# Antibody Fv substitutions against a Nonomuraea DUF3558 domain-containing protein

Target: MKGHIFSPIATITALLLLAACQEQTSPPVNTTPLPSVAAPPYICDYIPLGAVQLMTGIREPIVKGNFDLTVGKELDGKNYGTGGCWIYQPTGNKSKVLQISLSPAGSKQEVEWEISQGAKPLPEIIPGAIGHYSQDGSADNAQASAVLVHGLNEVIVDLIHGVKGRDNAADAAALMELIAPKLIPGATPTTEKTRD

Starting Fv, heavy (HC) and light (LC) chains, each numbered sequentially: VH: EVQLVESGGGLVQPGGSLRLSCAASGFDISSDYIHWVRQAPGKGLEWVARIRKLGSSIRYADSVKGRFTISADTSKNTAYLQMNSLRAEDTAVYYCSRQPWFGGNFLEVWGQGTLVTVSS VL: DIQMTQSPSSLSASVGDRVTITCRASQDIIIFLAWYQQKPGKAPKLLIYSAYILQSGVPSRFSGSRSGTDFTLTISSLQPEDFATYYCQQSYAGIYTFGQGTKVEIK

A model of the two together, with the target as the first chain:
Amino acid sequence: MKGHIFSPIATITALLLLAACQEQTSPPVNTTPLPSVAAPPYICDYIPLGAVQLMTGIREPIVKGNFDLTVGKELDGKNYGTGGCWIYQPTGNKSKVLQISLSPAGSKQEVEWEISQGAKPLPEIIPGAIGHYSQDGSADNAQASAVLVHGLNEVIVDLIHGVKGRDNAADAAALMELIAPKLIPGATPTTEKTRD
Amino acid sequence: EVQLVESGGGLVQPGGSLRLSCAASGFDISSDYIHWVRQAPGKGLEWVARIRKLGSSIRYADSVKGRFTISADTSKNTAYLQMNSLRAEDTAVYYCSRQPWFGGNFLEVWGQGTLVTVSS
Amino acid sequence: DIQMTQSPSSLSASVGDRVTITCRASQDIIIFLAWYQQKPGKAPKLLIYSAYILQSGVPSRFSGSRSGTDFTLTISSLQPEDFATYYCQQSYAGIYTFGQGTKVEIK
Repeated sequence: MKGHIFSPIATITALLLLAACQEQTSPPVNTTPLPSVAAPPYICDYIPLGAVQLMTGIREPIVKGNFDLTVGKELDGKNYGTGGCWIYQPTGNKSKVLQISLSPAGSKQEVEWEISQGAKPLPEIIPGAIGHYSQDGSADNAQASAVLVHGLNEVIVDLIHGVKGRDNAADAAALMELIAPKLIPGATPTTEKTRD
Repeated sequence: EVQLVESGGGLVQPGGSLRLSCAASGFDISSDYIHWVRQAPGKGLEWVARIRKLGSSIRYADSVKGRFTISADTSKNTAYLQMNSLRAEDTAVYYCSRQPWFGGNFLEVWGQGTLVTVSS
Repeated sequence: DIQMTQSPSSLSASVGDRVTITCRASQDIIIFLAWYQQKPGKAPKLLIYSAYILQSGVPSRFSGSRSGTDFTLTISSLQPEDFATYYCQQSYAGIYTFGQGTKVEIK
């Protein structure tokens, strides 16, 4: 018999290793897709809080900004708006994690250029709109952006610090789908009645 | 306060290389477009290149494509223009400028410029 | 590429004059036009973006307008500080082109 009787030590060591592994696990990442229908409560009047909580992992974000959907009518009788919504971590360095804009910067040709360079096309969320989205920058793929153009209006969703393990590009695209129909002045949703 | 400061200009021989820096303060360059615009002595403005790090969006003017490379280091909040195979016609004051990620396609904030002279 | 034809290349005017500068785009650029002012030895300064919108802090005597591919910068009553060179700039489709500039000089 070898002088190394590991039965008691091996059993204790195995139990300690299993317990240590179990105690070292992080909470599982919530991979629930964003909701398909916008619902209250809203931040910046147009952005569903529940979607923001899922895509950023932040329950109580710091929120700044607002939108003005009437600026185009007031300036030159045209349907465009302006504004932004900035979302920050509430603790730590309080860095910005998500930003949304509405601007009179719509260029169909710039959308087409970005798609030719590798951005994915968005579906036609609003009749006559075109857009793109992409996974950005990070080796961890926690960053993403989405851009939608309808007439003179450009909406940008920039996910600066998403949740690792989520599909951040899909989150940016899904948030765009939730907000663009109401955020773009004078827009009519592509369809509303027979959708599943 | 939002500021841009260019550096790295100087005298260089034709065929040489030079790297310009654009240091940003008062904002995070990662989501904005940073542009390079140049102005030859006594001449008008000429757009050179742009970068938006978020979204990996880069464009060049045809006159510099293949010779110049724009880049950004977000940890240093700084954009760069690497200029290779320099020619006499590249002699100019080089400005960097900020286009905000929203609000339209305009160059809102400009640095003071840095002079590049390409001469024997 | 899109060419911007700016006119005139220079003009002489007196304080109080109405000054009009035009840019014509070689193709439709929608509202993607900006106007800049540049004084000697200084960086350009944004005046107007999206063809119409006055940048914050710019005096209301400056205005922009568009008719098709023709864009106009108007200074309604020229002031001493307005003697400068003015540039239009198109930004359609992610490519940027400046007009050649208009120098506004004291008459």

All structures and binding effects here are computed in silico, not measured.

## 1. HC D28E, LC I30D

HC D28E with LC I30D yields a predicted tighter binder. In CDR-L1, LC D30 keeps the isoleucine's packing against target L152 and adds a salt bridge to target K78. HC 28 makes no stable contact either way, so the new charge pair is the likelier cause. This mutant becomes the parent sequence.

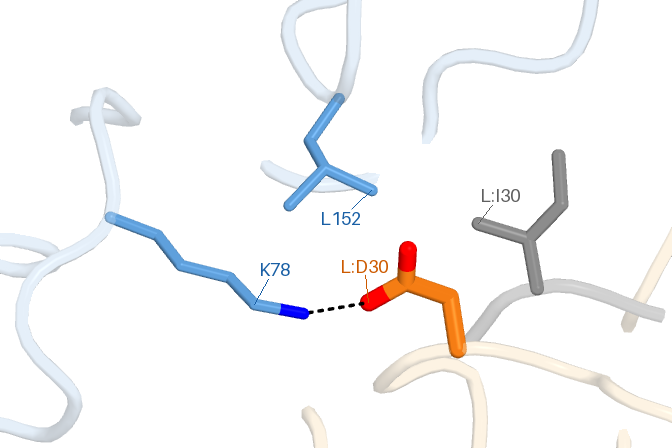
LC I30D beside target K78 and L152, with the old side chain gray, the new one orange and target residues blue. Dashes in these pictures mark polar contacts in a single prediction; only those that persist from model to model count as bonds in the text.

## 2. HC R52D, LC I53L

Here HC R52D and LC I53L are examined, and predicted binding is greatly diminished. In CDR-H2, HC R52 hydrogen-bonds to target S145 and forms a salt bridge with D158. Aspartate loses both and sits near target E114, probably repelling it. LC 53 rests against target L75 either way.

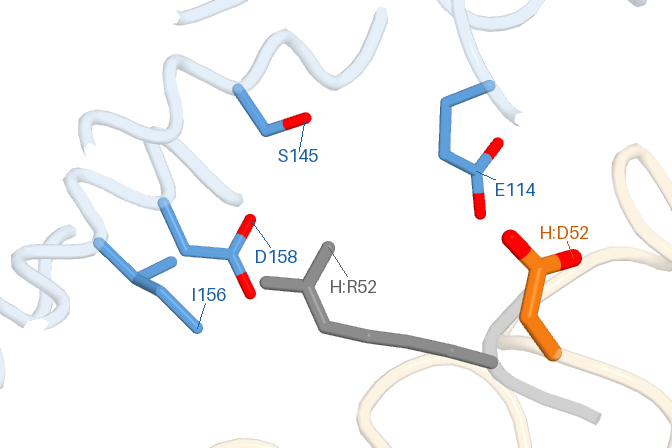
HC R52D with target E114, S145 and D158.

## 3. HC K53T, HC W101V

HC K53T with HC W101V is predicted to be favorable. In CDR-H3, tryptophan lies against target W86 and Q99 through S101, whereas valine only grazes the surface. HC T53 gives up a faint contact with target D136. These reduced contacts do not explain the gain. Both substitutions enter the parent sequence.

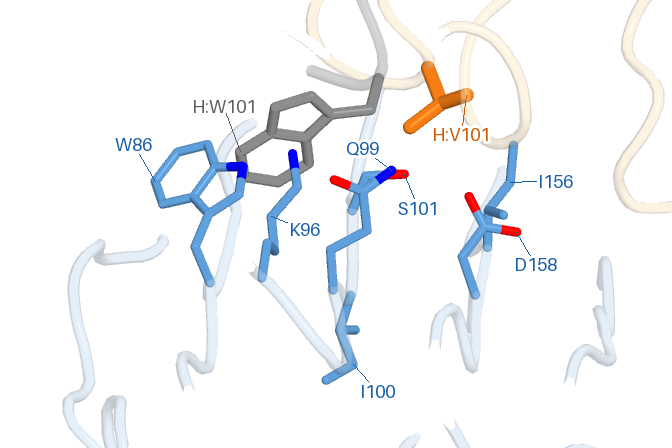
HC W101V with target W86, Q99, S101 and I156.

## 4. HC N105Q, LC G94R

In the computational screen, HC N105Q with LC G94R is predicted to weaken binding. The original residues brush target A105 and E110, respectively, and neither replacement finds a lasting partner. HC R59 gains a salt bridge to target E110, apparently without compensating.

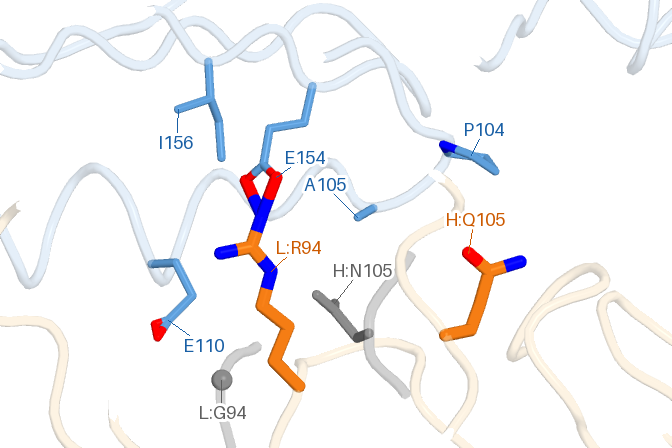
LC G94R and HC N105Q with target A105, E110 and E154.

## 5. HC F102L, LC Y92A

Binding-wise, the HC F102L, LC Y92A mutant is predicted to be impaired. HC L102 retains the packing against target W86 and S101 and adds G83. In CDR-L3, alanine trades the tyrosine's hydrogen bond to target Q109 for a backbone bond to S107. The lost reach toward Q109 may matter, but neither substitution is isolated.

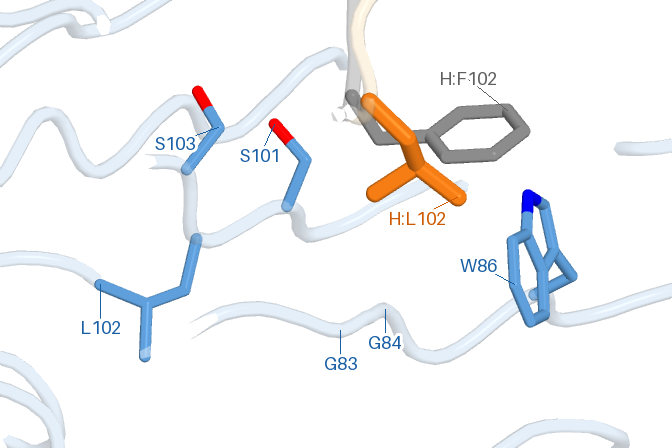
HC F102L with target G83, W86 and S101.

## 6. LC I31M, LC Y52V

LC I31M with LC Y52V is modelled to grip the target less firmly than the parent sequence. Position 31 moves from target Y80 and P104 to L152, and the smaller valine loosens the tyrosine's contact with target D76. LC F32 also leaves target P104 and L152 while gaining G106, suggesting disturbed packing.

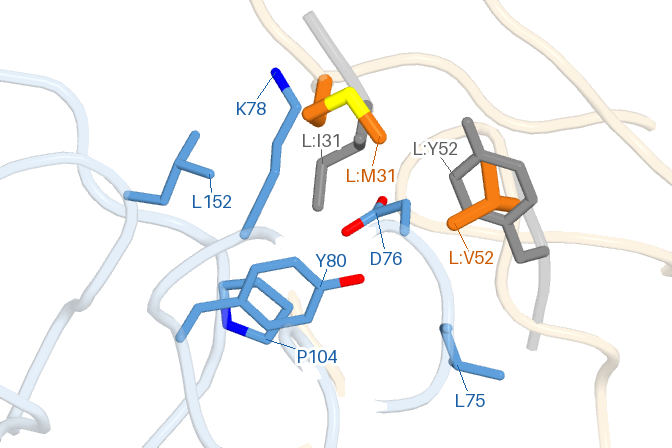
LC I31M and LC Y52V with target D76, Y80, P104 and L152.

## 7. HC unchanged; LC I31F, LC Y52W

LC I31F with LC Y52W yields a much looser binder in the prediction. LC F31 still meets target Y80 and P104, but LC W52 leaves D76 and only skims L75. LC F32 again loses target L152. Both mutants at these positions suggest that the original pair fits better.

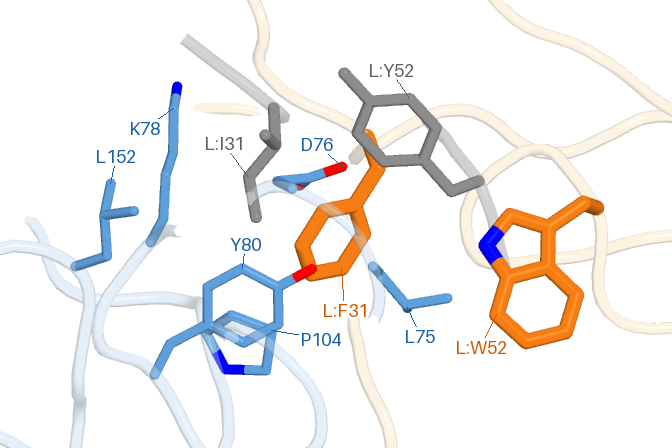
LC I31F and LC Y52W with target L75, D76, Y80 and P104.

## 8. HC I58V, LC S50Y

HC I58V and LC S50Y sharply diminish computed binding. HC 58 stays in marginal contact with target W113, while tyrosine in CDR-L2 turns a light touch on target P104 into full packing. The contacts do not explain the drop, though the large ring might crowd this site.

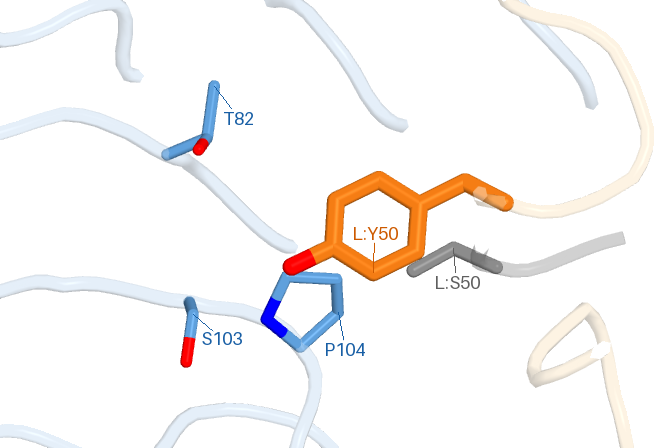
LC S50Y with target T82, S103 and P104.

## 9. HC R52L, LC Y92D

HC R52L with LC Y92D is predicted to be strongly unfavorable. Leucine lies against target I156 but cannot replace the polar bonds to S145 and D158, and LC D92 loses target Q109. The pose shifts, breaking the LC D30 bridge to target K78 as HC E28 pairs with K96. The lost bonds plausibly anchor the orientation.

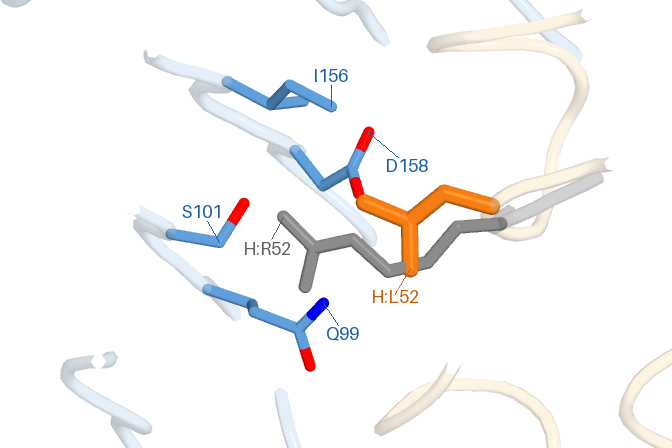
HC R52L, with the old binder overlaid on the new pose, near target I156 and D158.

## 10. HC S30A, HC R50P

HC S30A with HC R50P is expected to weaken binding. Proline removes the arginine's salt bridges to E110 and E114 on a target helix, the likely main cost, and may also strain the antibody backbone. Alanine loses only faint contacts with target Q143 and I160.

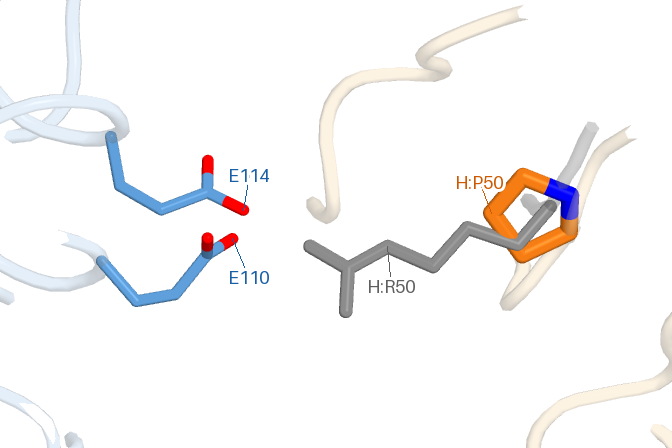
HC R50P with target E110 and E114.

## 11. HC S30L, HC N105R

Predicted binding of the HC S30L, HC N105R mutant is improved. In CDR-H1, leucine packs against target Q143 and I160, which serine scarcely reaches. HC R105 forms salt bridges with target E110 and E154, packs against A105 and hydrogen-bonds to its backbone. Arginine offers length and positive charge that asparagine and glutamine lack, though either substitution may contribute. Both join the parent sequence.

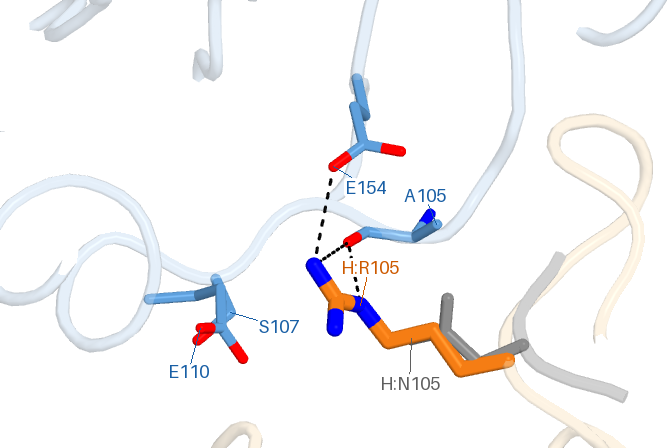
HC N105R with target A105, E110 and E154.

## 12. HC R52T, LC G94Y

HC R52T with LC G94Y gives a weaker predicted grip. Threonine loses target S145 and D158, although HC T53 picks up a hydrogen bond to D158. LC Y94 packs against target E110 in place of the glycine's backbone hydrogen bond. Losing either set of polar bonds could account for the decline.

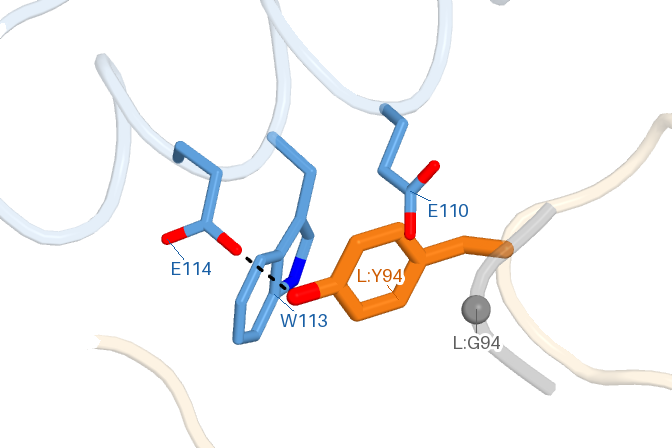
LC G94Y with target E110, W113 and E114.

## 13. HC L30Y, LC G94K

HC L30Y with LC G94K yields a far looser modelled binder. Tyrosine does not keep the leucine's packing on target Q143 and I160. LC K94 lies against target W113, giving up the backbone bond to E110 without forming a salt bridge. Both positions may prefer their smaller residues.

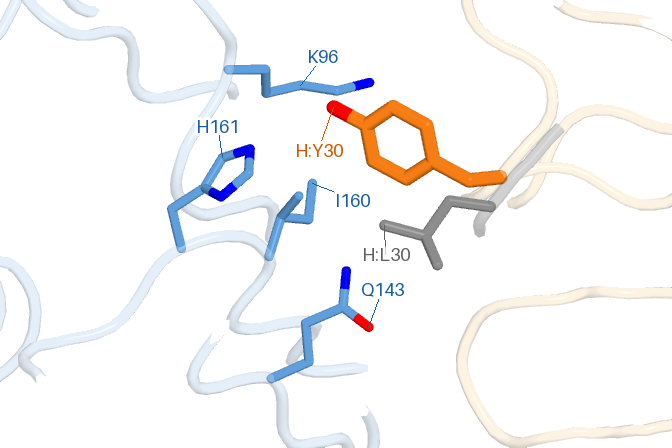
HC L30Y with target Q143 and I160.

## 14. HC L54N, LC G94M

HC L54N and LC G94M greatly diminish predicted binding. HC N54 exchanges packing on target Q143, A144 and D158 for a hydrogen bond and packing with D136, and HC R52 loses its bond to target S145. LC M94 touches target E110 but lacks the backbone bond. Either disruption could be responsible.

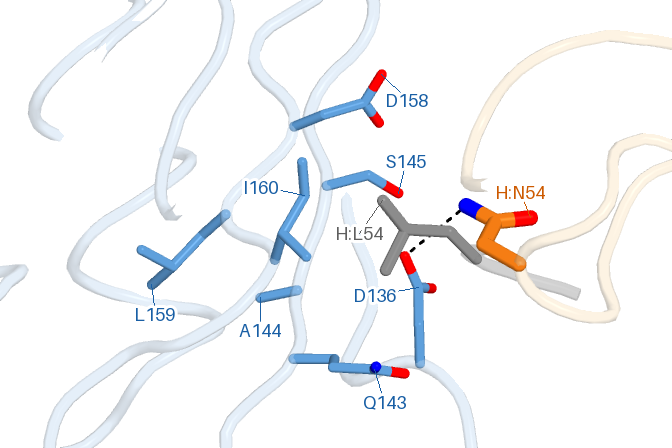
HC L54N with target D136, Q143, A144 and D158.

## 15. HC L54K, HC V101H

HC L54K with HC V101H is computed to be highly unfavorable. Lysine forms salt bridges with target D136 and D158 and hydrogen-bonds to the A144 and L159 backbone. Histidine keeps the valine's contact with target I156 and adds D158. These richer contacts do not explain the loss; burying polar groups may cost more than their bonds return.

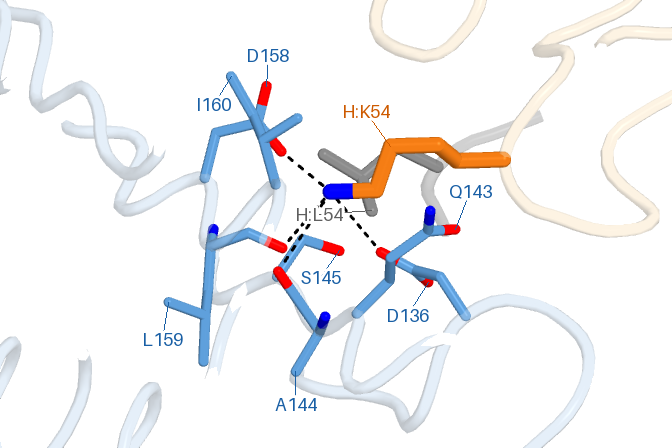
HC L54K with target D136, A144, D158 and L159.

## 16. HC F102T, LC Y92H

HC F102T with LC Y92H is predicted to leave binding about unchanged. Threonine keeps target S101 but loses G83. Histidine only grazes target Q109 and drops the backbone bond to S107. Neither original ring appears essential in this background. The parent sequence stays.

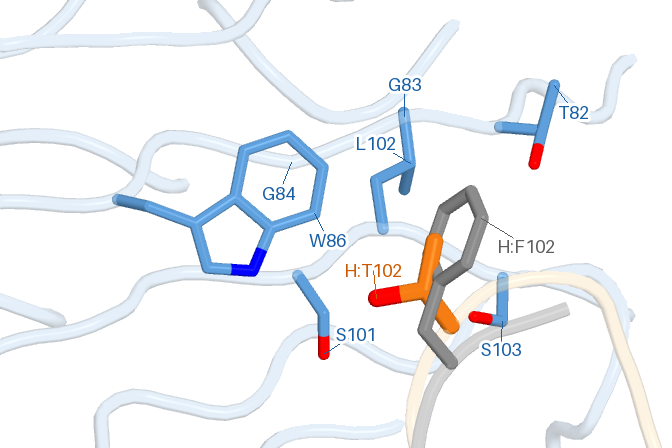
HC F102T with target G83 and S101.

## Final design

The best design is mutant 11, carrying HC D28E, S30L, K53T, W101V and N105R plus LC I30D. Its modelled interface is confident, and its predicted binding is far better than at the start.

Final sequence: VH: EVQLVESGGGLVQPGGSLRLSCAASGFEILSDYIHWVRQAPGKGLEWVARIRTLGSSIRYADSVKGRFTISADTSKNTAYLQMNSLRAEDTAVYYCSRQPVFGGRFLEVWGQGTLVTVSS VL: DIQMTQSPSSLSASVGDRVTITCRASQDIDIFLAWYQQKPGKAPKLLIYSAYILQSGVPSRFSGSRSGTDFTLTISSLQPEDFATYYCQQSYAGIYTFGQGTKVEIK

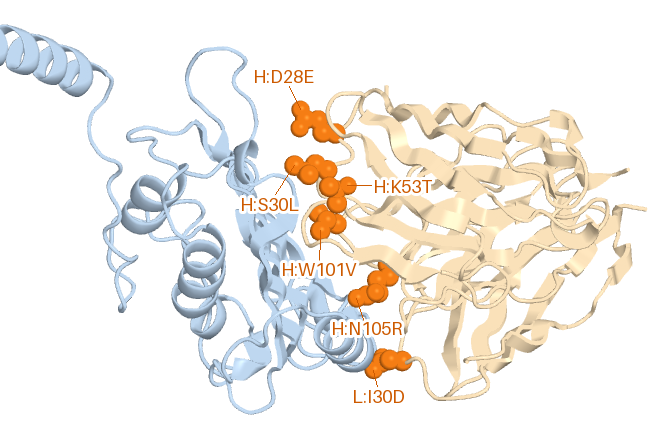
The final complex, target pale blue and binder pale orange, with side chains changed from the start as orange spheres.

## What the predictions favor

Because substitutions come in pairs, single-position preferences are inferences. The predictions favor arginines facing the target's acidic residues: HC R50 at E110 and E114, HC R52 at D158, HC R59 at E110, and HC R105 at E110 and E154. Target K78 suits an acid, LC D30.

Nonpolar side chains of moderate size suit the neighboring surface: HC L30 and L54 around target Q143, and HC V101 at I156. LC I31 and F32 cover target L152, while LC G94 bonds to E110 through its backbone.

The predictions argue against replacing HC R50 or R52, making HC 54 polar, adding a side chain at LC 94, altering LC I31 and Y52 together, or placing tyrosine at HC 30 or LC 50. Extra contacts alone do not ensure better predicted binding.